Side-chain replacements in a nanobody against a Vannielia litorea response regulator

The target is a response regulator from Vannielia litorea, or possibly one domain of it: MTTVLILEDDLEFANLLKMGLESRGHEAEIVRSSHLAIERLEQGGIGMVLADIYIKEGGAPVPDGGLRLTGMITKARLSVRPPDWAKVPVVVITGALPRPGQSEILSVASSLGADGVLAKPFTPDDLHMEMLRLLPEID

The starting binder is a nanobody, numbered sequentially along its chain: EVQLVESGGGLVQPGGSLRLSCAASGGTFSTYLFGWFRQAPGKEREFVAAIMWYIGLTAYADSVKGRFTISADNSKNTAYLQMNSLKPEDTAVYYCAKVSSSPDFDWGQGTLVTVSS

This is the structural model for those sequences.
């Protein structure tokens, strides 16, 4: 059992992922901003982060939302005494590929410390396979 | 509207150094991701370096780690790429970029770097 923190402002899609995770015995929590994601991570109990690059916060586009969260986690990982919550895998969600700017933004995400990438559209089964890759003790 | 203008390119011998600049006008870039990319003739544009000012994090492509350093001066609204130990394979047009309000980057026009004897 793993609790997945999902940074996503498309609640229909986020709830689809949550239902898929729950059907496999996991838990999911949805947040809609990088600040709320950090606050939740600091409370403990999160085993993986799933972060959409493009989100809206307060109705405004935040085009580096999932990249910003990824960078915040990586900064904490590099600290002298990394907190446990910064050690969890981070998977970045991006729009359908290929399109302009997508390959460059994926290279940036990986270089910022993203542990995996999922391109929309993807299914809860695709997410499960990525979890198995990143958390091999899951069963 | 933010405009990005690269400068500092030129011809340099292998093993030499260059410092590229990217001046931003019409706004600030310090609250978003900023980066350098390059495109060699006949190749796709590739990531070189990125900086997230707000959190003080830098990232580099493996091919340039230890040789290139990204930095910026927020008072001058300018970002820099210090390129040391240059090799012929570093020859490319170098672009600076800032994450935009769409899922794309705002791109500069590029500056040519040629590493050749």
């Amino acid at each position: 059992m793993t609790t997945v923190l999902i940074l996503e402002d498309d609640l229909e899609f986020a709830n689809l992922l949550k239902m898929g995770l729950e059907s496999r015995g996991h838990e999911a929590e949805i947040v809609r901003s990088s600040h709320l994601a950090i606050e939740r991570l600091e409370q403990g109990g999160i085993g993986m982060v799933l972060a959409d690059i493009y989100i809206k916060e307060g109705g405004a586009p935040v085009p580096d939302g999932g990249l910003r969260l990824t960078g915040m986690i990586t900064k904490a990982r590099l600290s002298v005494r990394p907190p446990d919550w910064a050690k969890v895998p981070v998977v970045v969600i991006t729009g359908a590929l290929p399109r302009p700017g997508q390959s460059e933004i994926l290279s940036v995400a990986s270089s910022l410390g993203a542990d995996g990438v999922l391109a929309k559209p993807f299914t809860p089964d695709d997410l499960h396979m990525e979890m198995l890759r990143l958390l091999p003790e899951i069963d | 509207e933010v405009q990005l203008v690269e400068s500092g390119g030129g011809l340099v011998q292998p093993g030499g150094s260059l410092r590229l600049s990217c001046a931003a006008s019409g706004g600030t870039f310090s609250t978003y991701l900023f980066g350098w990319f390059r495109q060699a003739p006949g190749k796709e544009r590739e990531f070189v370096a990125a900086i997230m000012w707000y959190i003080g994090l830098t990232a580099y492509a493996d091919s340039v780690k230890g040789r290139f350093t990204i930095s910026a001066d927020n008072s001058k609204n300018t970002a820099y790429l210090q390129m040391n130990s240059l090799k012929p394979e570093d020859t490319a047009v170098y672009y600076c970029a800032k994450v935009s309000s769409s899922p794309d980057f705002d791109w500069g026009q590029g500056t040519l770097v040629t590493v050749s004897s």

The site consists mainly of helices, bordered by loops. The binder's framework and CDR3 meet the target helix bearing Glu104, Ile105 and Val108, while CDR2 reaches from target Leu112 across to Gly71 and Lys75. All structures and outcomes here are computed predictions, not measurements. Every replacement is in the binder, and target residues are identified as such.

The first step, Tyr32Leu, changes a CDR1 residue that grazes target Asp64 and Arg68. The variant outperforms the start in silico and becomes the working design. Leu32 rests against target Arg68, which also gains a hydrogen bond from binder Tyr54. Binder Met52 reaches target Leu67, and binder Asp104 forms a salt bridge with target Arg99. Leucine may let the loops settle closer.

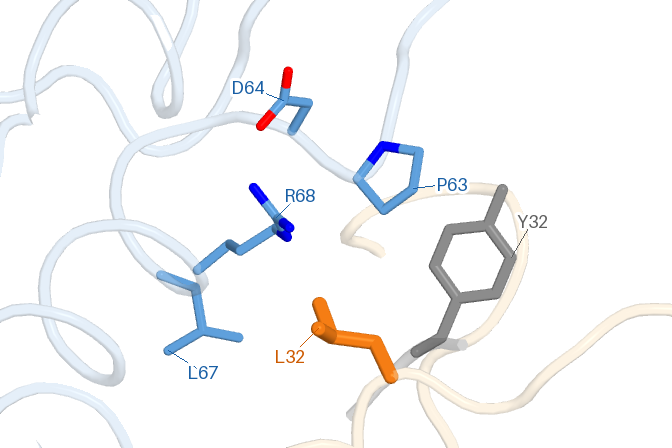
Tyr32Leu near target Asp64 and Arg68, with the old side chain gray, the new one orange and target residues blue. These views use one predicted model apiece and draw its polar contacts as dashes; a bond that most other predictions lack is treated as absent in the text.

Leu33Met alters the neighboring residue, which lies against target Val108. It scores below the working design and is dropped. Methionine keeps that contact, so the cost may lie in its longer, more flexible chain.

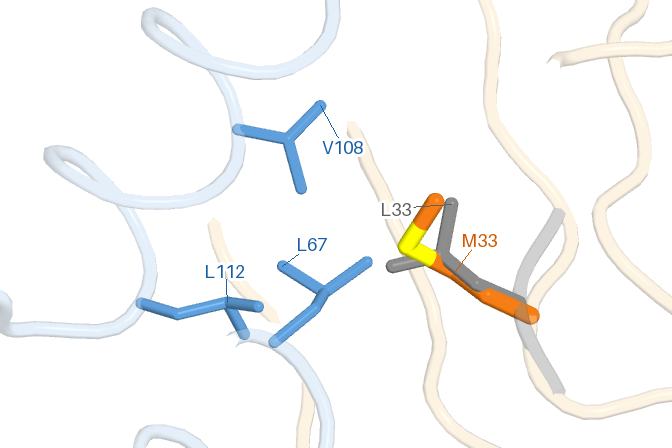
Leu33Met beside target Leu67, Val108 and Leu112.

Leu32Ala and Ser101Ala come together, where Leu32 meets target Arg68 and Ser101 skims the target's Pro61 to Pro63 loop. The pair is predicted to diminish binding greatly and is discarded. Ala32 has no stable contact, and the hydrogen bond to target Arg68, the salt bridge to target Arg99 and Met52's contact with target Leu112 disappear. Loss of the leucine is a plausible cause, though it is not isolated.

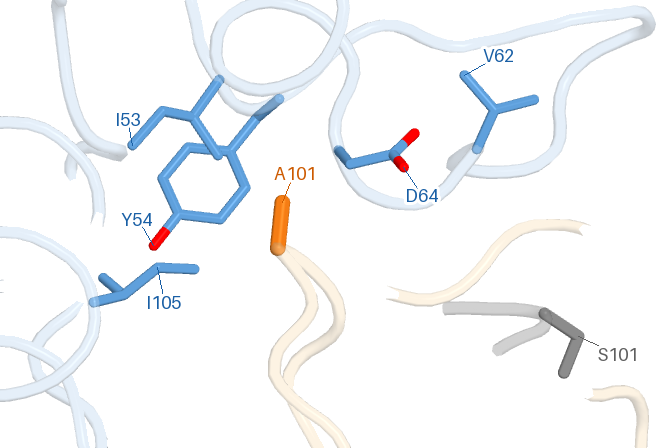
Ser101Ala near target Val62 and Asp64, with the old binder laid onto the new pose.

The next step combines Phe29Ser, Tyr54Gln and Gly56Asp. Phe29 has no lasting contact, binder Tyr54 hydrogen-bonds to target Arg68, and Gly56 brushes target Lys75. This variant scores above the working design, and all three replacements carry forward. Neither Ser29 nor Gln54 engages the target, but Asp56 makes a backbone hydrogen bond with target Lys75. A negative charge may suit that lysine, although no single replacement can be credited.

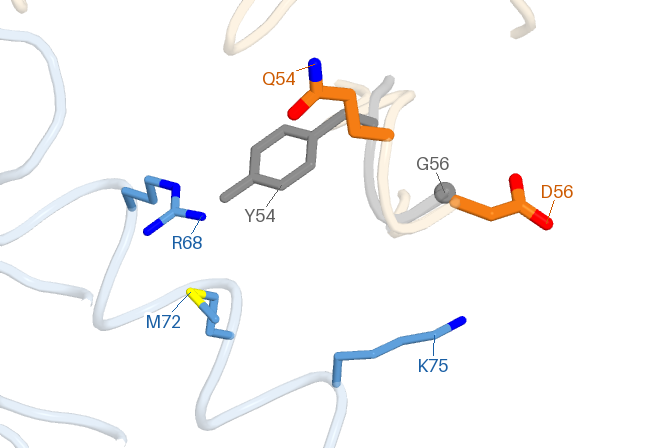
Tyr54Gln and Gly56Asp with target Arg68, Met72 and Lys75.

Met52Asn replaces a CDR2 side chain lying against target Arg68 and Leu112. It underperforms severely in silico and is not kept. No reliable pose emerges, perhaps because a short polar amide cannot supply methionine's nonpolar packing.

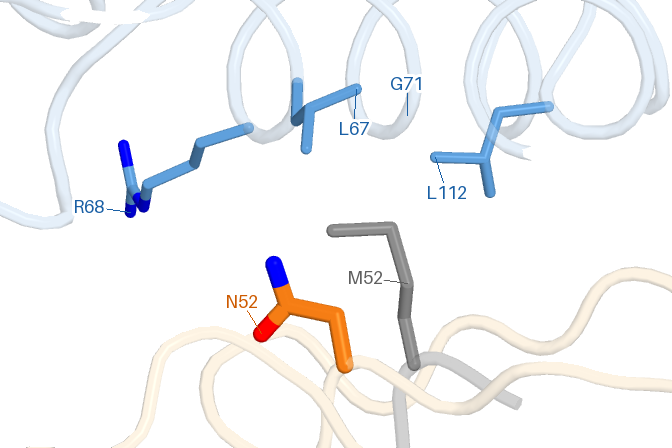
Met52Asn among target Leu67, Arg68, Gly71 and Leu112.

In CDR3, Ser102Gly removes a side chain at the edge of target Pro61. Predicted binding is essentially unchanged, and the working design stands. Glycine's contact is equally faint, suggesting that the serine contributes little.

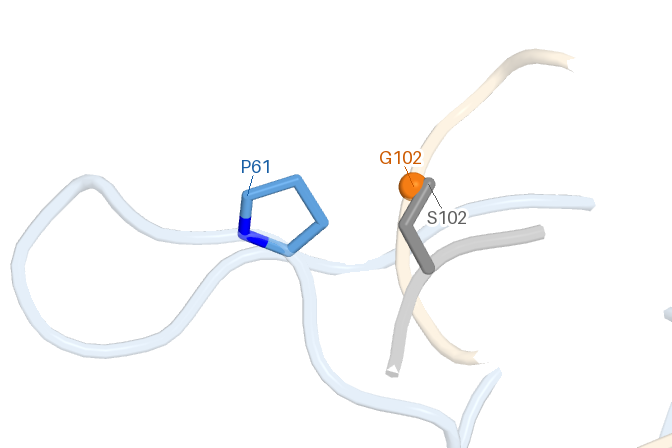
Ser102Gly next to target Pro61.

Ile55Lys changes a CDR2 residue that covers target Gly71 and shares a backbone hydrogen bond with target Lys75. The variant scores far below the working design and is rejected. The pose shifts, Lys55 finds no steady partner, and binder Asp56 also loses its bond to target Lys75. A positive charge probably fits poorly on a nonpolar patch flanked by target Arg68 and Lys75.

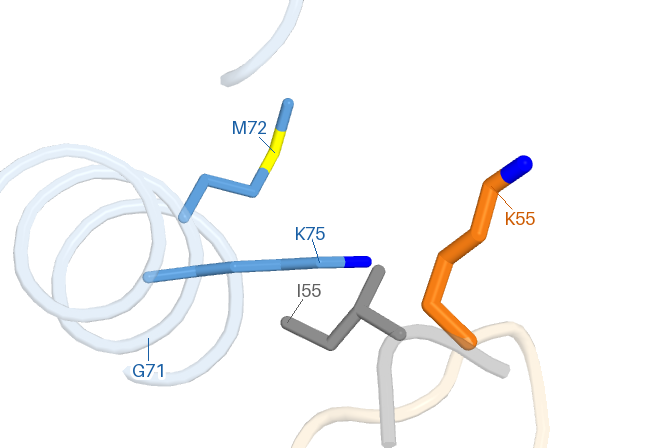
Ile55Lys with target Gly71, Met72 and Lys75.

Leu33Phe places a ring where leucine now lightly contacts target Leu67, Val108 and Leu112. It is predicted to diminish binding, so leucine stays. Phe33 does press on target Val108, but its bulk may be awkward in this space.

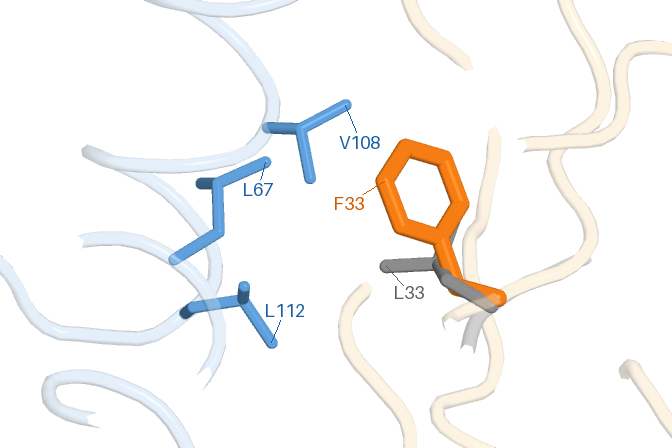
Leu33Phe beside target Leu67, Val108 and Leu112.

Val99Leu lengthens a CDR3 residue that has no consistent target contact. It scores level with the working design and is not adopted. Leu99 just reaches target Leu67 and binder Pro103 gains target Pro61, additions that seem too marginal to matter.

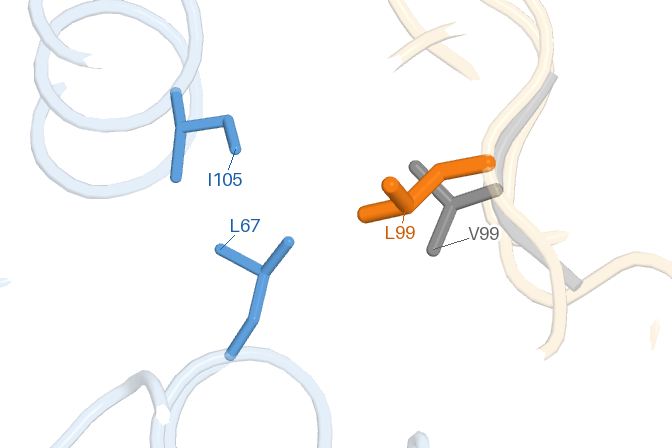
Val99Leu near target Leu67 and Ile105.

Leu33Trp, Ser100Tyr and Ser101Arg enlarge three lightly engaged residues, the first near target Val108 and the others near target Pro63. Together they underperform by a wide margin in silico and are dropped. The binder can no longer be placed with confidence. Crowding is a reasonable guess, but its source is unresolved.

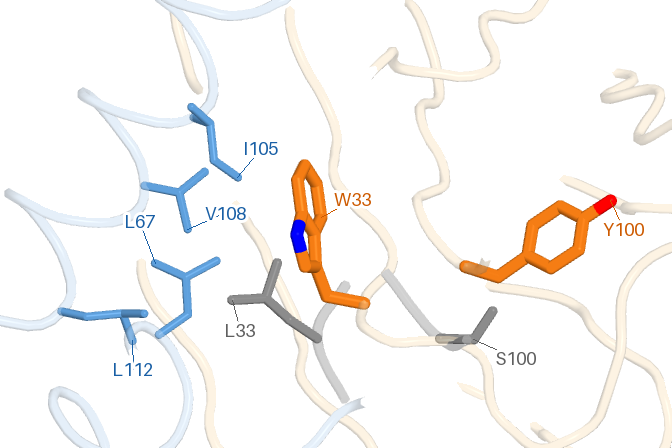
Leu33Trp and Ser100Tyr with target Leu67, Ile105, Val108 and Leu112.

Another step joins Leu32Trp, Leu33Met and Phe105Asn. Leu32 sits against target Pro63 and Arg68, Leu33 grazes target Val108, and Phe105 covers target Glu104 and Ile105. The combination is predicted to diminish binding sharply and is set aside. Trp32 keeps leucine's partners and Met33 meets target Val108 and Leu112, but Asn105 disengages and binder Asp56 loses its hydrogen bond. Removing the phenyl ring may compound the cost already seen for Met33.

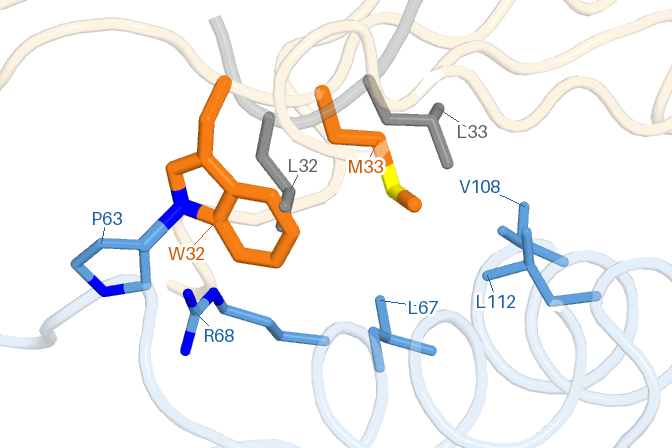
Leu32Trp and Leu33Met with target Pro63, Arg68, Val108 and Leu112.

Phe34Trp in CDR1 and Trp53Gln in CDR2 alter residues with no stable target contact. The pair outperforms the working design in silico and is carried forward. Neither new residue engages the target either, so the contacts do not explain the gain.

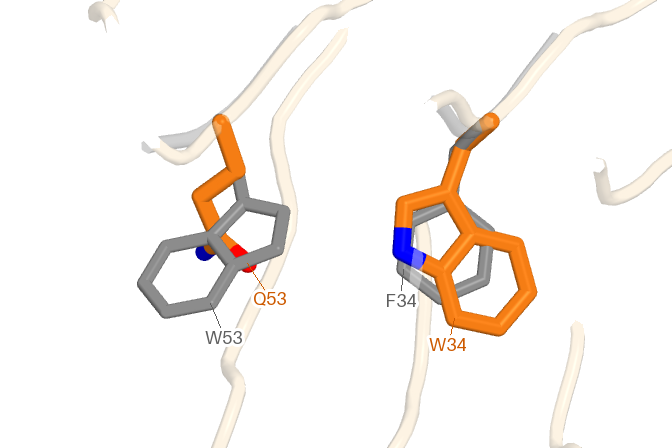
Phe34Trp and Trp53Gln, with no target residue close enough to be drawn.

Phe105Ile replaces the CDR3 ring that now spans target Glu104, Ile105 and Val108. It scores below the working design, which keeps phenylalanine. The isoleucine holds the first two contacts but misses target Val108, suggesting that the ring's breadth matters.

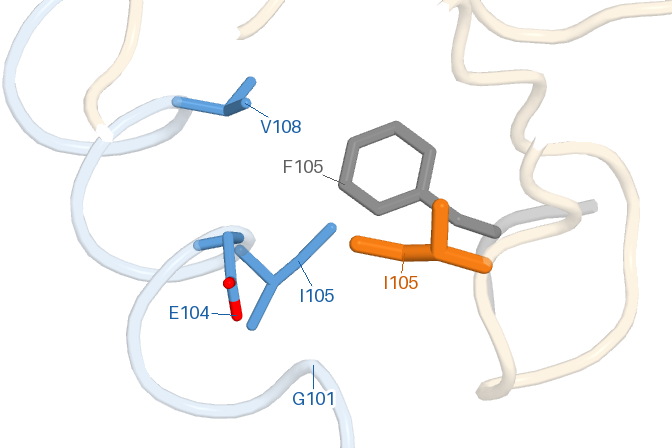
Phe105Ile against target Glu104, Ile105 and Val108.

Leu33Ile and Ile55Leu exchange isomers, with Leu33 resting on target Val108 and Ile55 on target Gly71 and Met72. The computed outcome is about the same, and neither is adopted. Both positions keep their contacts, including the backbone bond to target Lys75, and Ile33 adds target Leu67. Either branched shape appears acceptable, at least in this pairing.

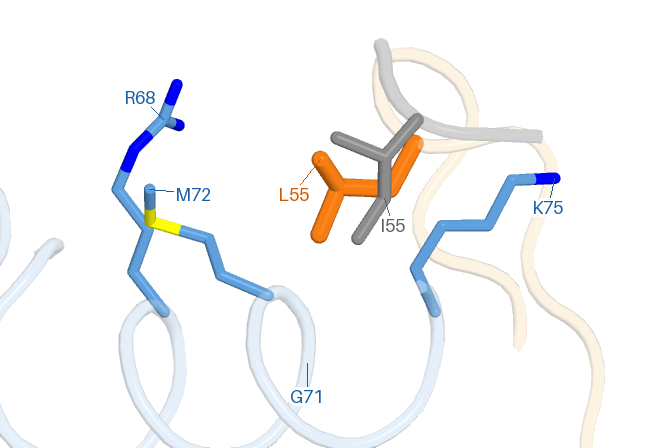
Ile55Leu with target Gly71, Met72 and Lys75.

Pro103His and Phe105Val change the CDR3 proline lying on target Ile53 and Tyr54 and the ring over target Glu104, Ile105 and Val108. The variant scores far below the working design and is discarded. His103 retains proline's partners, while Val105 meets only target Gly101 and Ile105. Binder Leu32 also loses target Pro63 and Arg68, so the pair may disturb how the whole binder sits.

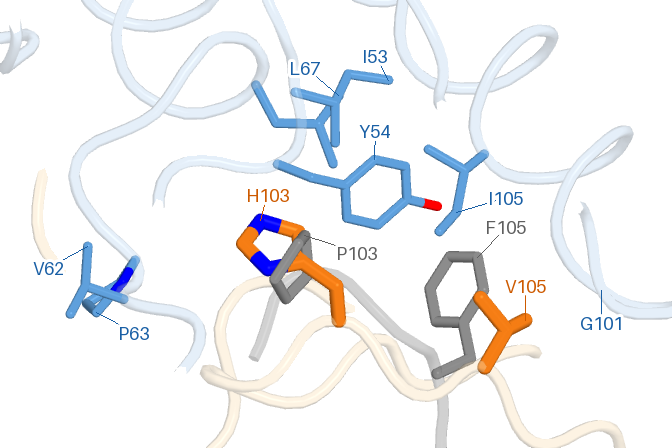
Pro103His and Phe105Val with target Ile53, Tyr54, Gly101 and Ile105.

Pro103Leu changes only the proline on target Ile53 and Tyr54. It underperforms in silico, and proline remains. Leu103 adds target Pro61 and other contacts form nearby, yet binder Leu32 leaves target Pro63 and Arg68, and binder Phe37 leaves target Glu104. Proline's rigidity may hold CDR3 in a shape that suits the wider interface.

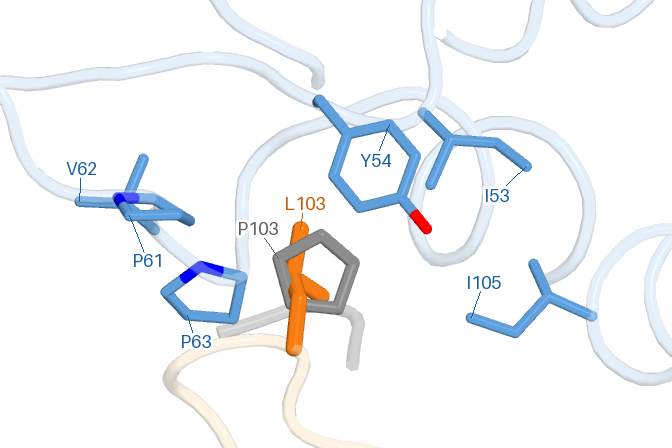
Pro103Leu near target Ile53, Tyr54 and Pro61.

Ser100Thr and Ser101Lys alter the serines skirting the target's Pro61 to Pro63 loop. The variant ties with the working design in silico, or nearly so, and is not taken up. Both contacts remain faint, consistent with a tolerant rim.

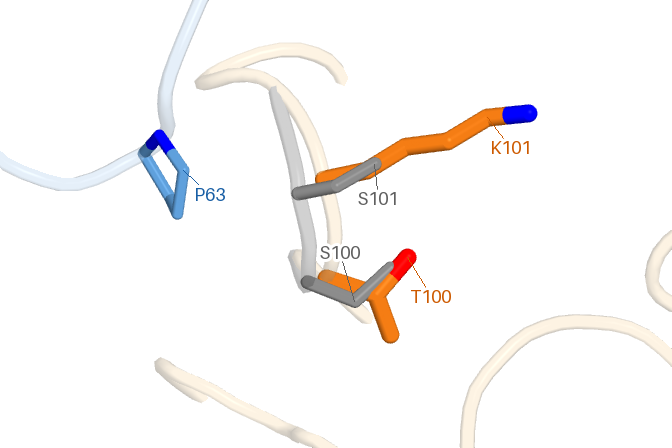
Ser100Thr and Ser101Lys near target Pro63.

The best design carries Phe29Ser, Tyr32Leu, Phe34Trp, Trp53Gln, Tyr54Gln and Gly56Asp. It scores far above the start, and its interface is predicted with confidence.

Its sequence is: EVQLVESGGGLVQPGGSLRLSCAASGGTSSTLLWGWFRQAPGKEREFVAAIMQQIDLTAYADSVKGRFTISADNSKNTAYLQMNSLKPEDTAVYYCAKVSSSPDFDWGQGTLVTVSS

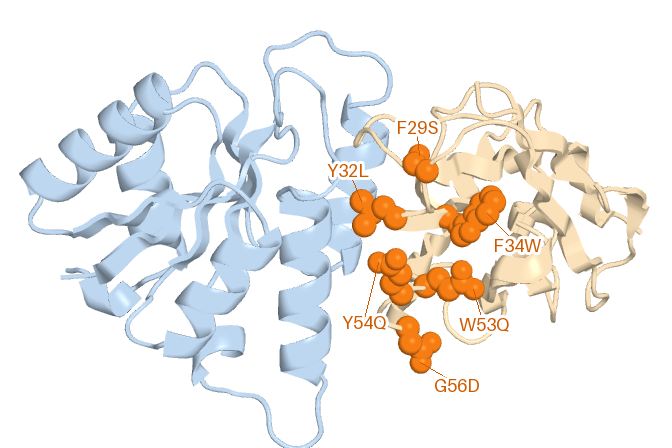
The final complex, with the target pale blue, the binder pale orange and side chains that differ from the start as orange spheres.

The predictions favor a largely nonpolar binding face with polar contacts at its edges. Around target Val108 and Leu112, they prefer a compact branched residue at binder position 33, methionine at 52 and a phenyl ring at 105. Binder Phe37, Phe47, Leu57, Ala59 and Trp107 also line this helix, and Arg45 pairs with target Glu104, though none of these is varied. The favored binder also has leucine at 32 against target Pro63 and Arg68, isoleucine or leucine at 55 over target Gly71, and proline at 103 against target Ile53 and Tyr54. Its Asp56 makes a backbone hydrogen bond with target Lys75, and its Asp104 forms a salt bridge with target Arg99.

The predictions disfavor methionine or an aromatic ring at binder position 33, a short polar residue at 52, a positive charge at 55, loss of proline at 103 and smaller side chains at 105. Positions 99 to 102 accept several replacements without benefit, and added contacts alone do not reliably boost predicted binding.